Scientist: The target is a transcriptional regulator from Candidatus Bathyarchaeota: MVRRSVLDAVNHELRLIRYRLDDIEKTLNIFTPKPVAVQDTALLQLPDHLRCSYLMVASKGECDAVAVSNQTGRCRAIESNYLNQLSRMGWLLKRREGRRVLFRLAPH

The starting antibody Fv, numbered sequentially along each chain, is: VH: QVQLVESGGGVVKPGGSLRVSCVVSGFTFSYYLMHWVRQAPGKGLEWVSSIAHNDAIINYAESVKGRFTISRDNAKNSLYLQMNSLRAEDTAVYYCARLTFSESAADWPDPWGQGTLVTVSS VL: QAVVTQPPSVSGAPGQRVIISCTGSGSDIDAGTDVHWYQQLPGTAPKLLIYGNNKRASGVPDRFSGSKSGTSASLAITGLQAEDEADYYCQSYDSDNNPVFGGGTKLTVL

Predicted starting complex, target first:
């Protein structure tokens, strides 16, 4: 049988853990980037690999395929292909800056 | 169930104007970039213009730039092409098309309409 | 100034294999560029056959296949049948990601 004093101590610790979890959640909510304001159902229709590349551009701002590759861990050539597909679908804008090709979110 | 229906074709004199339309059903039109593609009699396919799902991105083939205007009305599931300063070489069947492809998902057939004929003739 | 080139015609006897080529001249047909193929029967709208270089569209028989090597793409048709007689178009993209169609290839079944 567990003594009442042990149960009170456990309940006290559980309350402290809950308060700390609440504080962490509030802190994460402050630093969690807002999702890009996009048509959710349209993005959900994208294959996971294309949506991943799109969200990297949303997170980083305008960037090239190397920058996306560094975040996703997929090779640059694959990310370049995915970013061009997204551009053809109208989700990204493509521009050239010298020898670099940059992608950014299409306007809403 | 997917339908793309072009209309508004006809005979027009050089220098005239004509508007062709495409009414869409069977998919959510507002999610997709849309295209006009034309085919002159006995000739190949030629891309004419594209408009993004939010109409902020519009592109034209060089041969029509400044003369043609693409637009869309998502509430009416409709795509438009206003053609001004028409020339004999603009004579073609005009197709409405989605041209959307995916590398990793089971892809749907890429729907095309049946086209509408525009004839530029004196 | 993207140009995608196809032979104007090819022919083959029933049961044979034909290949239709698609090559870029001033276009960026490369490892990162997708090529799509369409069949157009007389008097009809184009129908997608192959997308993403080598994937068959729904309902397309496996005797149709696509491939891509470097700056060139190919549509192969094996076991030729009379109903395969049609015009065939490849489609790629220019450097701004606008669609570019090849000039088309007329397939004649002898």
């Amino acid at each position: 049988m567990v003594r009442r004093s042990v149960l009170d101590a456990v309940n006290h610790e559980l309350r402290l853990i809950r308060y700390r979890l609440d504080d962490i959640e509030k802190t994460l909510n402050i630093f969690t980037p807002k999702p890009v304001a996009v048509q959710d159902t349209a993005l959900l229709q994208l294959p996971d690999h294309l949506r991943c590349s799109y969200l990297m551009v949303a997170s980083k701002g305008e960037c090239d395929a190397v920058a996306v590759s560094n975040q996703t861990g997929r090779c640059r050539a694959i990310e370049s292909n995915y970013l061009n597909q997204l551009s053809r679908m109208g989700w990204l804008l493509k521009r050239r800056e010298g020898r670099r090709v940059l992608f950014r979110l299409a306007p809403h | 169930q997917v339908q793309l229906v072009e209309s508004g074709g006809g005979v027009v004199k050089p220098g005239g104007s004509l508007r062709v339309s495409c009414v869409v059903s069977g998919f959510t039109f507002s999610y997709y970039l849309m295209h006009w593609v034309r085919q002159a009699p006995g000739k190949g396919l030629e891309w004419v213009s594209s408009i993004a799902h939010n109409d902020a991105i519009i592109n034209y083939a060089e041969s029509v730039k400044g003369r043609f205007t693409i637009s869309r009305d998502n509430a009416k599931n409709s795509l438009y092409l206003q053609m001004n300063s028409l020339r004999a070489e603009d004579t073609a069947v005009y197709y409405c098309a989605r041209l959307t492809f995916s590398e990793s998902a089971a892809d749907w057939p890429d729907p095309w309409g049946q086209g509408t004929l525009v004839t530029v003739s004196s | 100034q993207a140009v995608v080139t196809q032979p104007p015609s090819v022919s083959g006897a029933p049961g044979q294999r034909v290949i239709i080529s698609c090559t870029g001249s001033g276009s960026d047909i490369d490892a990162g560029t997708d090529v799509h193929w369409y069949q157009q029967l007389p008097g009809t709208a184009p129908k997608l056959l192959i997308y993403g270089n080598n994937k068959r569209a729904s309902g397309v028989p496996d005797r149709f296949s696509g491939s891509k090597s470097g700056t060139s793409a190919s549509l192969a048709i094996t076991g030729l049948q009379a109903e395969d007689e049609a015009d065939y178009y490849c489609q790629s993209y220019d450097s701004d990601n606008n669609p570019v169609f090849g000039g088309g290839t007329k397939l004649t079944v002898l």

Colleague: All structures and binding effects here are computed, not measured.

Scientist: What do valine in place of heavy-chain Ile57, aspartate in place of heavy-chain Glu103 and aspartate in place of light-chain Ser95 do to the complex?

Colleague: They are predicted to strengthen it, making this mutant the reference. Light-chain Asp95 trades serine's hydrogen bonds to target Arg96 for a salt bridge, a plausible source of the gain. Heavy-chain Val57 keeps target Leu93 but loses Ala106, and heavy-chain Asp103 has no lasting contact. The pose also moves, so credit is uncertain.

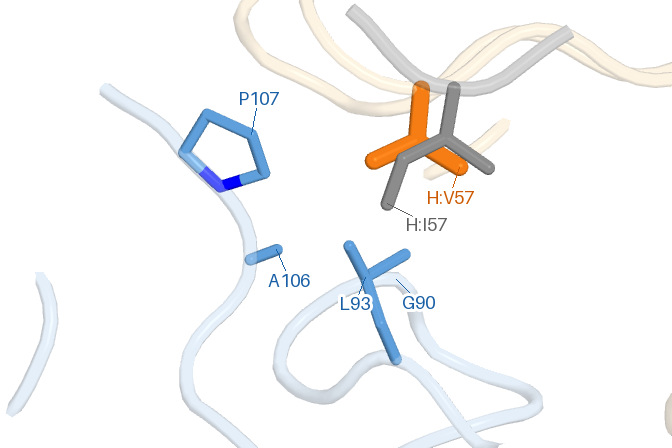
Valine in place of heavy-chain Ile57 near target Leu93 and Ala106, with the old side chain gray, the new orange and target residues blue. The close-ups each come from a single predicted structure, whose polar contacts are dashed; the text counts only contacts that most of the models share.

Scientist: Is complex formation favoured by isoleucine in place of heavy-chain Val57, arginine in place of heavy-chain Ser102 and lysine in place of light-chain Tyr93?

Colleague: Strongly disfavoured, in the prediction, with no reliable pose. Light-chain Tyr93 rests against target Arg88, which may repel a lysine. Heavy-chain Ser102 only grazes the target, and isoleucine merely restores the starting residue.

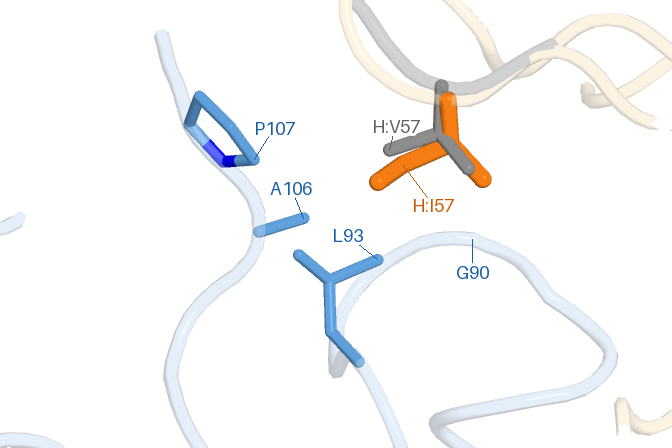
Isoleucine in place of heavy-chain Val57, overlaid on the earlier pose, near target Leu93 and Ala106.

Scientist: What is your estimate for aspartate in place of heavy-chain Asn54, threonine in place of light-chain Tyr93 and serine in place of light-chain Asp95?

Colleague: Binding weakens greatly, by this estimate, and the binder's placement is unclear. The replacements remove the ring against target Arg88 and the charge pairing with Arg96, and may disturb heavy-chain Asn54's hydrogen bond to the target Pro107 backbone.

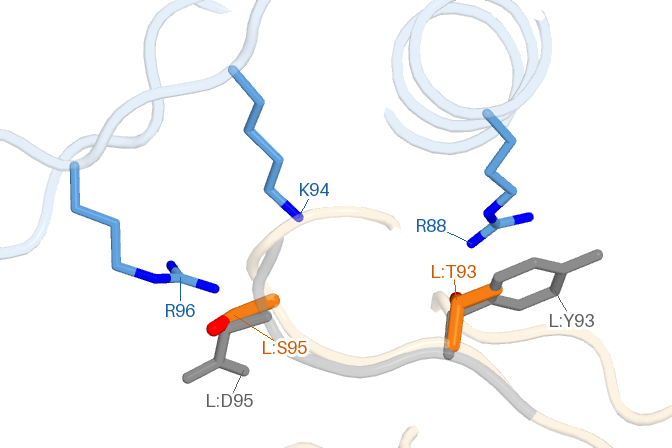
Serine in place of light-chain Asp95 and threonine in place of light-chain Tyr93, overlaid on the earlier pose, near target Arg88 and Arg96.

Scientist: Where does a mutant stand with histidine in place of heavy-chain Tyr31, valine in place of heavy-chain Ser104 and threonine in place of light-chain Asn97?

Colleague: Far behind the reference in predicted binding, without a dependable pose. Light-chain Asn97 hydrogen-bonds to target Asn84, Ser87 and Arg88, a network threonine may be too short to span. Packing by heavy-chain Tyr31 and Ser104, on target Gln45 and Pro47 respectively, is also at stake.

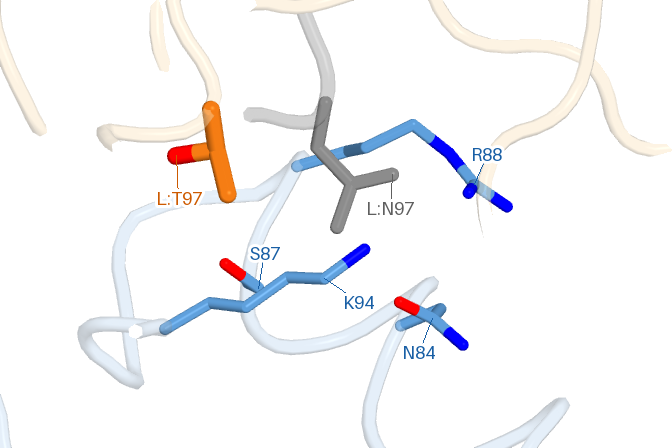
Threonine in place of light-chain Asn97 near target Asn84, Ser87 and Arg88.

Scientist: True or false: binding benefits from arginine in place of heavy-chain Ser102, glutamate in place of heavy-chain Ser104, proline in place of light-chain Tyr93 and threonine in place of light-chain Asp95.

Colleague: False; predicted binding is much worse, and no convincing pose emerges. The partners of target Arg88 and Arg96 change again, proline may distort the light-chain loop, and both new heavy-chain charges replace serines near the nonpolar target Pro47.

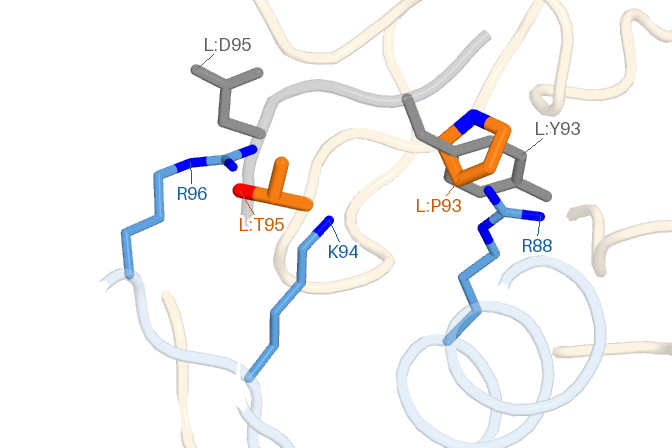
Threonine in place of light-chain Asp95 and proline in place of light-chain Tyr93, overlaid on the earlier pose, near target Arg88 and Arg96.

Scientist: What happens to affinity with serine in place of heavy-chain Ala52, glycine in place of heavy-chain Asp55 and aspartate in place of light-chain Asn97?

Colleague: Predicted affinity falls. Light-chain Asp97 gains a salt bridge to target Lys94 but keeps only the Ser87 hydrogen bond. Light-chain Asp95 and heavy-chain Asn54 also lose their hydrogen bonds to the target backbone, and the new charge pair apparently cannot compensate. The replaced heavy-chain positions have little contact either way.

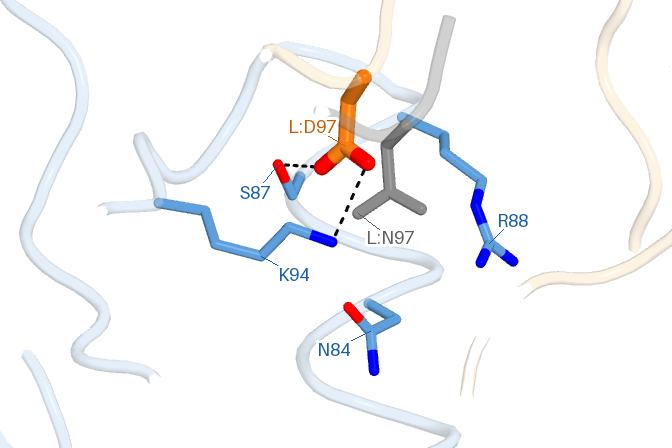
Aspartate in place of light-chain Asn97 near target Asn84, Ser87, Arg88 and Lys94.

Scientist: What do asparagine in place of Asp34, lysine in place of Asp95 and glutamate in place of Asn97, all light-chain, do to the complex's strength?

Colleague: Nothing notable in the prediction, so the reference stays. Light-chain positions 34 and 95 lose salt bridges to target Arg88 and Arg96, while Glu97 swaps its hydrogen bonds for bridges to target Arg88 and Lys94. The binder shifts, bringing heavy-chain Leu99 and Phe101 against target Met89. Gains and losses seem to cancel.

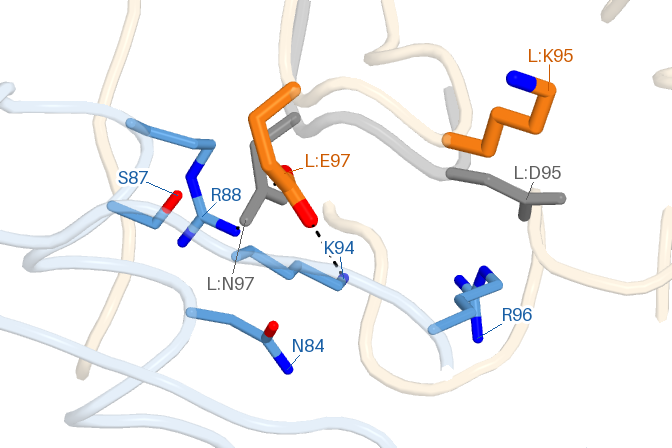
Glutamate in place of light-chain Asn97 and lysine in place of light-chain Asp95 near target Arg88, Lys94 and Arg96.

Scientist: Is complex formation favoured by aspartate in place of heavy-chain Ser104, serine in place of light-chain Asp34 and proline in place of light-chain Tyr93?

Colleague: It is predicted to be heavily disfavoured, with no trustworthy pose. Target Arg88 loses both an acid and a ring, perhaps too much at once, and a charge replaces the serine touching target Pro47.

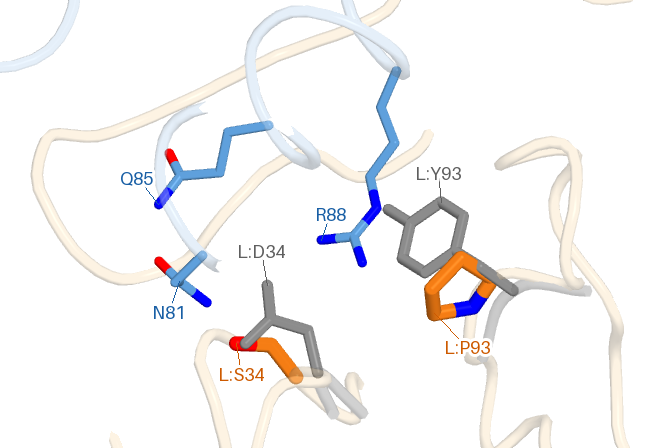
Serine in place of light-chain Asp34 and proline in place of light-chain Tyr93, overlaid on the earlier pose, near target Arg88.

Scientist: How would you estimate asparagine in place of heavy-chain Tyr31, phenylalanine in place of light-chain Tyr93 and aspartate in place of light-chain Asn97?

Colleague: They weaken binding sharply, by this estimate, leaving the pose unresolved. Phenylalanine keeps a ring for target Arg88, but that is evidently insufficient here. Losing the heavy-chain ring on target Gln45, or the light-chain amide's hydrogen bonds, could be responsible.

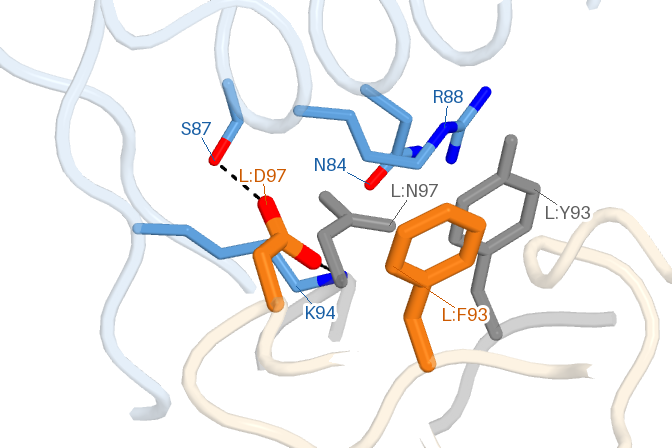
Aspartate in place of light-chain Asn97 and phenylalanine in place of light-chain Tyr93 near target Asn84, Ser87 and Arg88.

Scientist: Where do tyrosine in place of heavy-chain Phe101, serine in place of heavy-chain Ala106 and tryptophan in place of light-chain Tyr93 leave the binder?

Colleague: Far ahead in predicted binding, and it becomes the reference. Heavy-chain Phe101 only brushed target Gln85; in the shifted pose, tyrosine packs against target Pro47 and Met89. Heavy-chain Ser106 gains a backbone hydrogen bond with target Gln85, and light-chain Trp93 offers target Arg88 a broader ring. Heavy-chain Leu99, Asp103 and Ala105 engage too. Together these seem to outweigh losses such as light-chain Asp34's salt bridge.

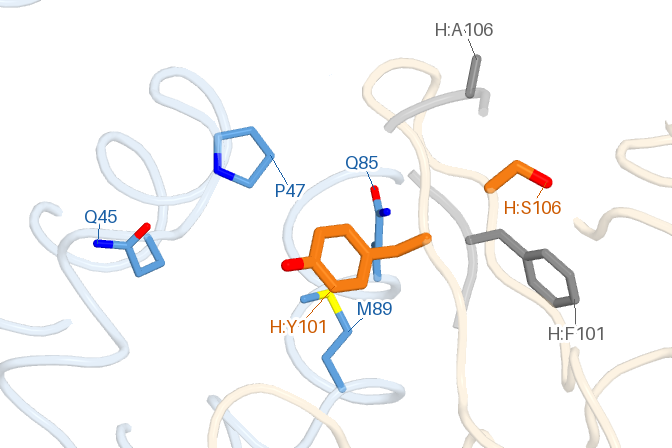
Tyrosine in place of heavy-chain Phe101 and serine in place of heavy-chain Ala106 near target Pro47, Gln85 and Met89.

Scientist: True or false: phenylalanine in place of heavy-chain Tyr101, histidine in place of heavy-chain Asp107 and glutamine in place of light-chain Asn97 favour binding.

Colleague: False; predicted binding drops steeply, and the pose is uncertain. Heavy-chain Asp107 forms a salt bridge with target Arg88, which histidine cannot reproduce. The missing tyrosine hydroxyl, or a longer amide beside target Asn84 and Ser87, may contribute.

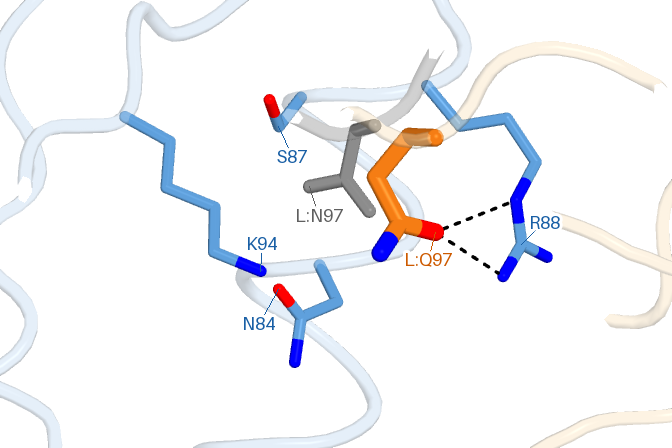
Glutamine in place of light-chain Asn97 near target Asn84, Ser87 and Arg88.

Scientist: What happens to affinity with tryptophan in place of heavy-chain Tyr101, isoleucine in place of heavy-chain Asp103 and valine in place of light-chain Asp96?

Colleague: It is expected to fall. Heavy-chain Trp101, possibly too bulky, leaves target Pro47 and Met89, and Ile103 trades a backbone hydrogen bond with target His49 for packing on Gln85. As the binder moves, heavy-chain Leu99, Ala105 and Ser106 disengage. Light-chain Val96 makes only glancing contact.

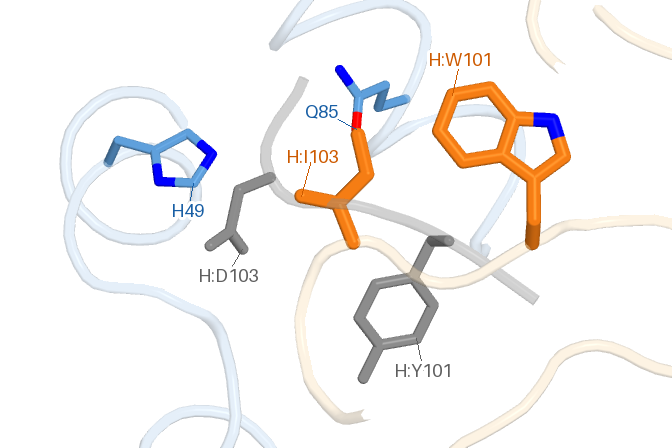
Isoleucine in place of heavy-chain Asp103 and tryptophan in place of heavy-chain Tyr101, with the old binder overlaid on the new pose, near target His49 and Gln85.

Scientist: What about complex strength with isoleucine in place of Leu99, tyrosine in place of Ser102 and serine in place of Asp103, all heavy-chain, plus glutamine in place of light-chain Asp95?

Colleague: The modelled complex weakens. Heavy-chain Tyr102 gains packing on target Gln85, but Ile99 loses target Met89, Ser103 loses target His49, and neighbouring contacts go too, suggesting this loop fits as a unit. Light-chain Gln95 retains the backbone hydrogen bond with target Lys94.

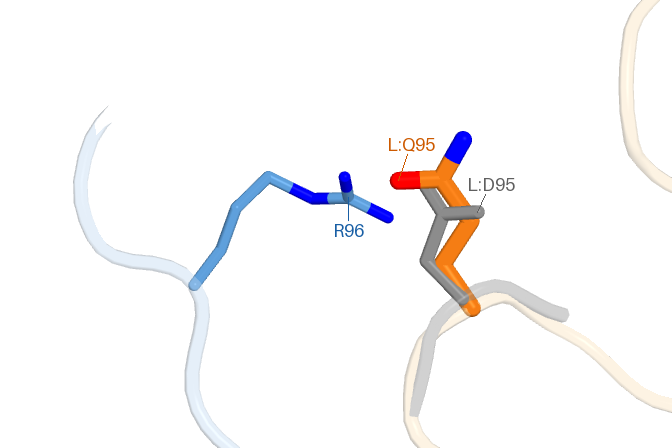
Glutamine in place of light-chain Asp95 near target Arg96.

Scientist: Is complex formation favoured by tryptophan in place of heavy-chain Tyr31, lysine in place of heavy-chain Ser102 and isoleucine in place of light-chain Trp93?

Colleague: Markedly disfavoured, as computed, with no credible pose. Isoleucine removes the flat surface against target Arg88, and tryptophan may crowd target Ala42 and Gln45, where tyrosine fits. Lysine adds positive charge near an already basic surface.

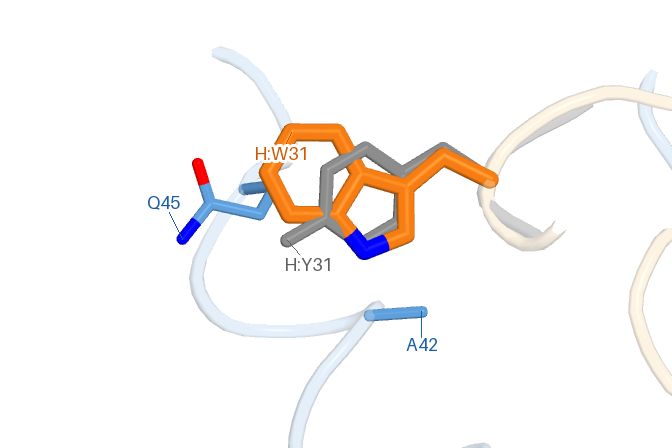
Tryptophan in place of heavy-chain Tyr31, overlaid on the earlier pose, near target Ala42 and Gln45.

Scientist: What is your estimate for serine in place of heavy-chain Ala52, leucine in place of heavy-chain Pro109, asparagine in place of light-chain Asp34 and valine in place of light-chain Pro99?

Colleague: Binding strengthens, by this estimate, and these replacements stay. Their own contacts don't explain it: heavy-chain Ser52 skims target Met89 and Gly90, and the others make no steady contact. The loops may settle differently, since heavy-chain Val57 now meets target Gly90, and heavy-chain Asp103 packs on target Tyr82 and hydrogen-bonds to His49 through its side chain.

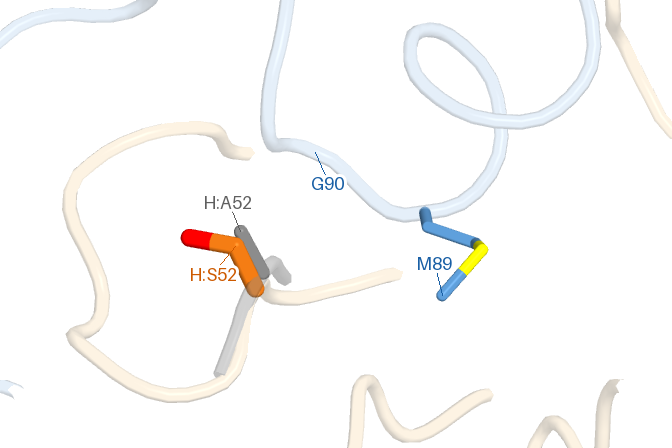
Serine in place of heavy-chain Ala52 near target Met89 and Gly90.

Scientist: Which design is best overall?

Colleague: That last mutant, predicted to bind far better than the start, with a confidently modelled interface: VH: QVQLVESGGGVVKPGGSLRVSCVVSGFTFSYYLMHWVRQAPGKGLEWVSSISHNDAVINYAESVKGRFTISRDNAKNSLYLQMNSLRAEDTAVYYCARLTYSDSASDWLDPWGQGTLVTVSS VL: QAVVTQPPSVSGAPGQRVIISCTGSGSDIDAGTNVHWYQQLPGTAPKLLIYGNNKRASGVPDRFSGSKSGTSASLAITGLQAEDEADYYCQSWDDDNNVVFGGGTKLTVL

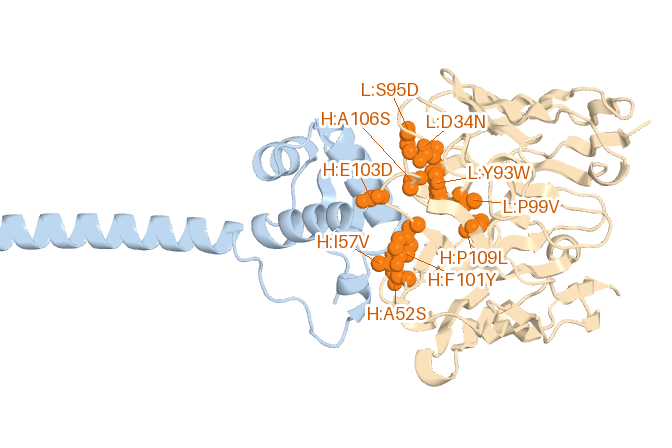
The final complex, target pale blue and binder pale orange, with side chains that differ from the start as orange spheres.

Scientist: What does this target want from a binder?

Colleague: The predictions favour surrounding target Arg88 with a broad ring, an acid and a short amide: light-chain Trp93, heavy-chain Asp107 and light-chain Asn97. Target Met89 and Pro47 suit nonpolar surfaces, with heavy-chain Leu33 and Leu99 meeting the former and Tyr101 both. Heavy-chain Tyr31 covers target Ala42 and Gln45, and heavy-chain His53 hydrogen-bonds to target Asp40. Small polar residues at heavy-chain 102, 103 and 106 supply hydrogen bonds to target Gln85 and His49. Light-chain Asp95 bonds through backbone contacts with target Lys94 and Arg96, while light-chain Asp96 pairs with the latter's charge.

The predictions discourage nonaromatic residues at light-chain 93, positive charge at heavy-chain 102, tryptophan at heavy-chain 101, and replacing heavy-chain Tyr31 or light-chain Asn97, although glutamate at the latter is tolerated in one combination. Every mutant carries several replacements, so each preference remains an inference.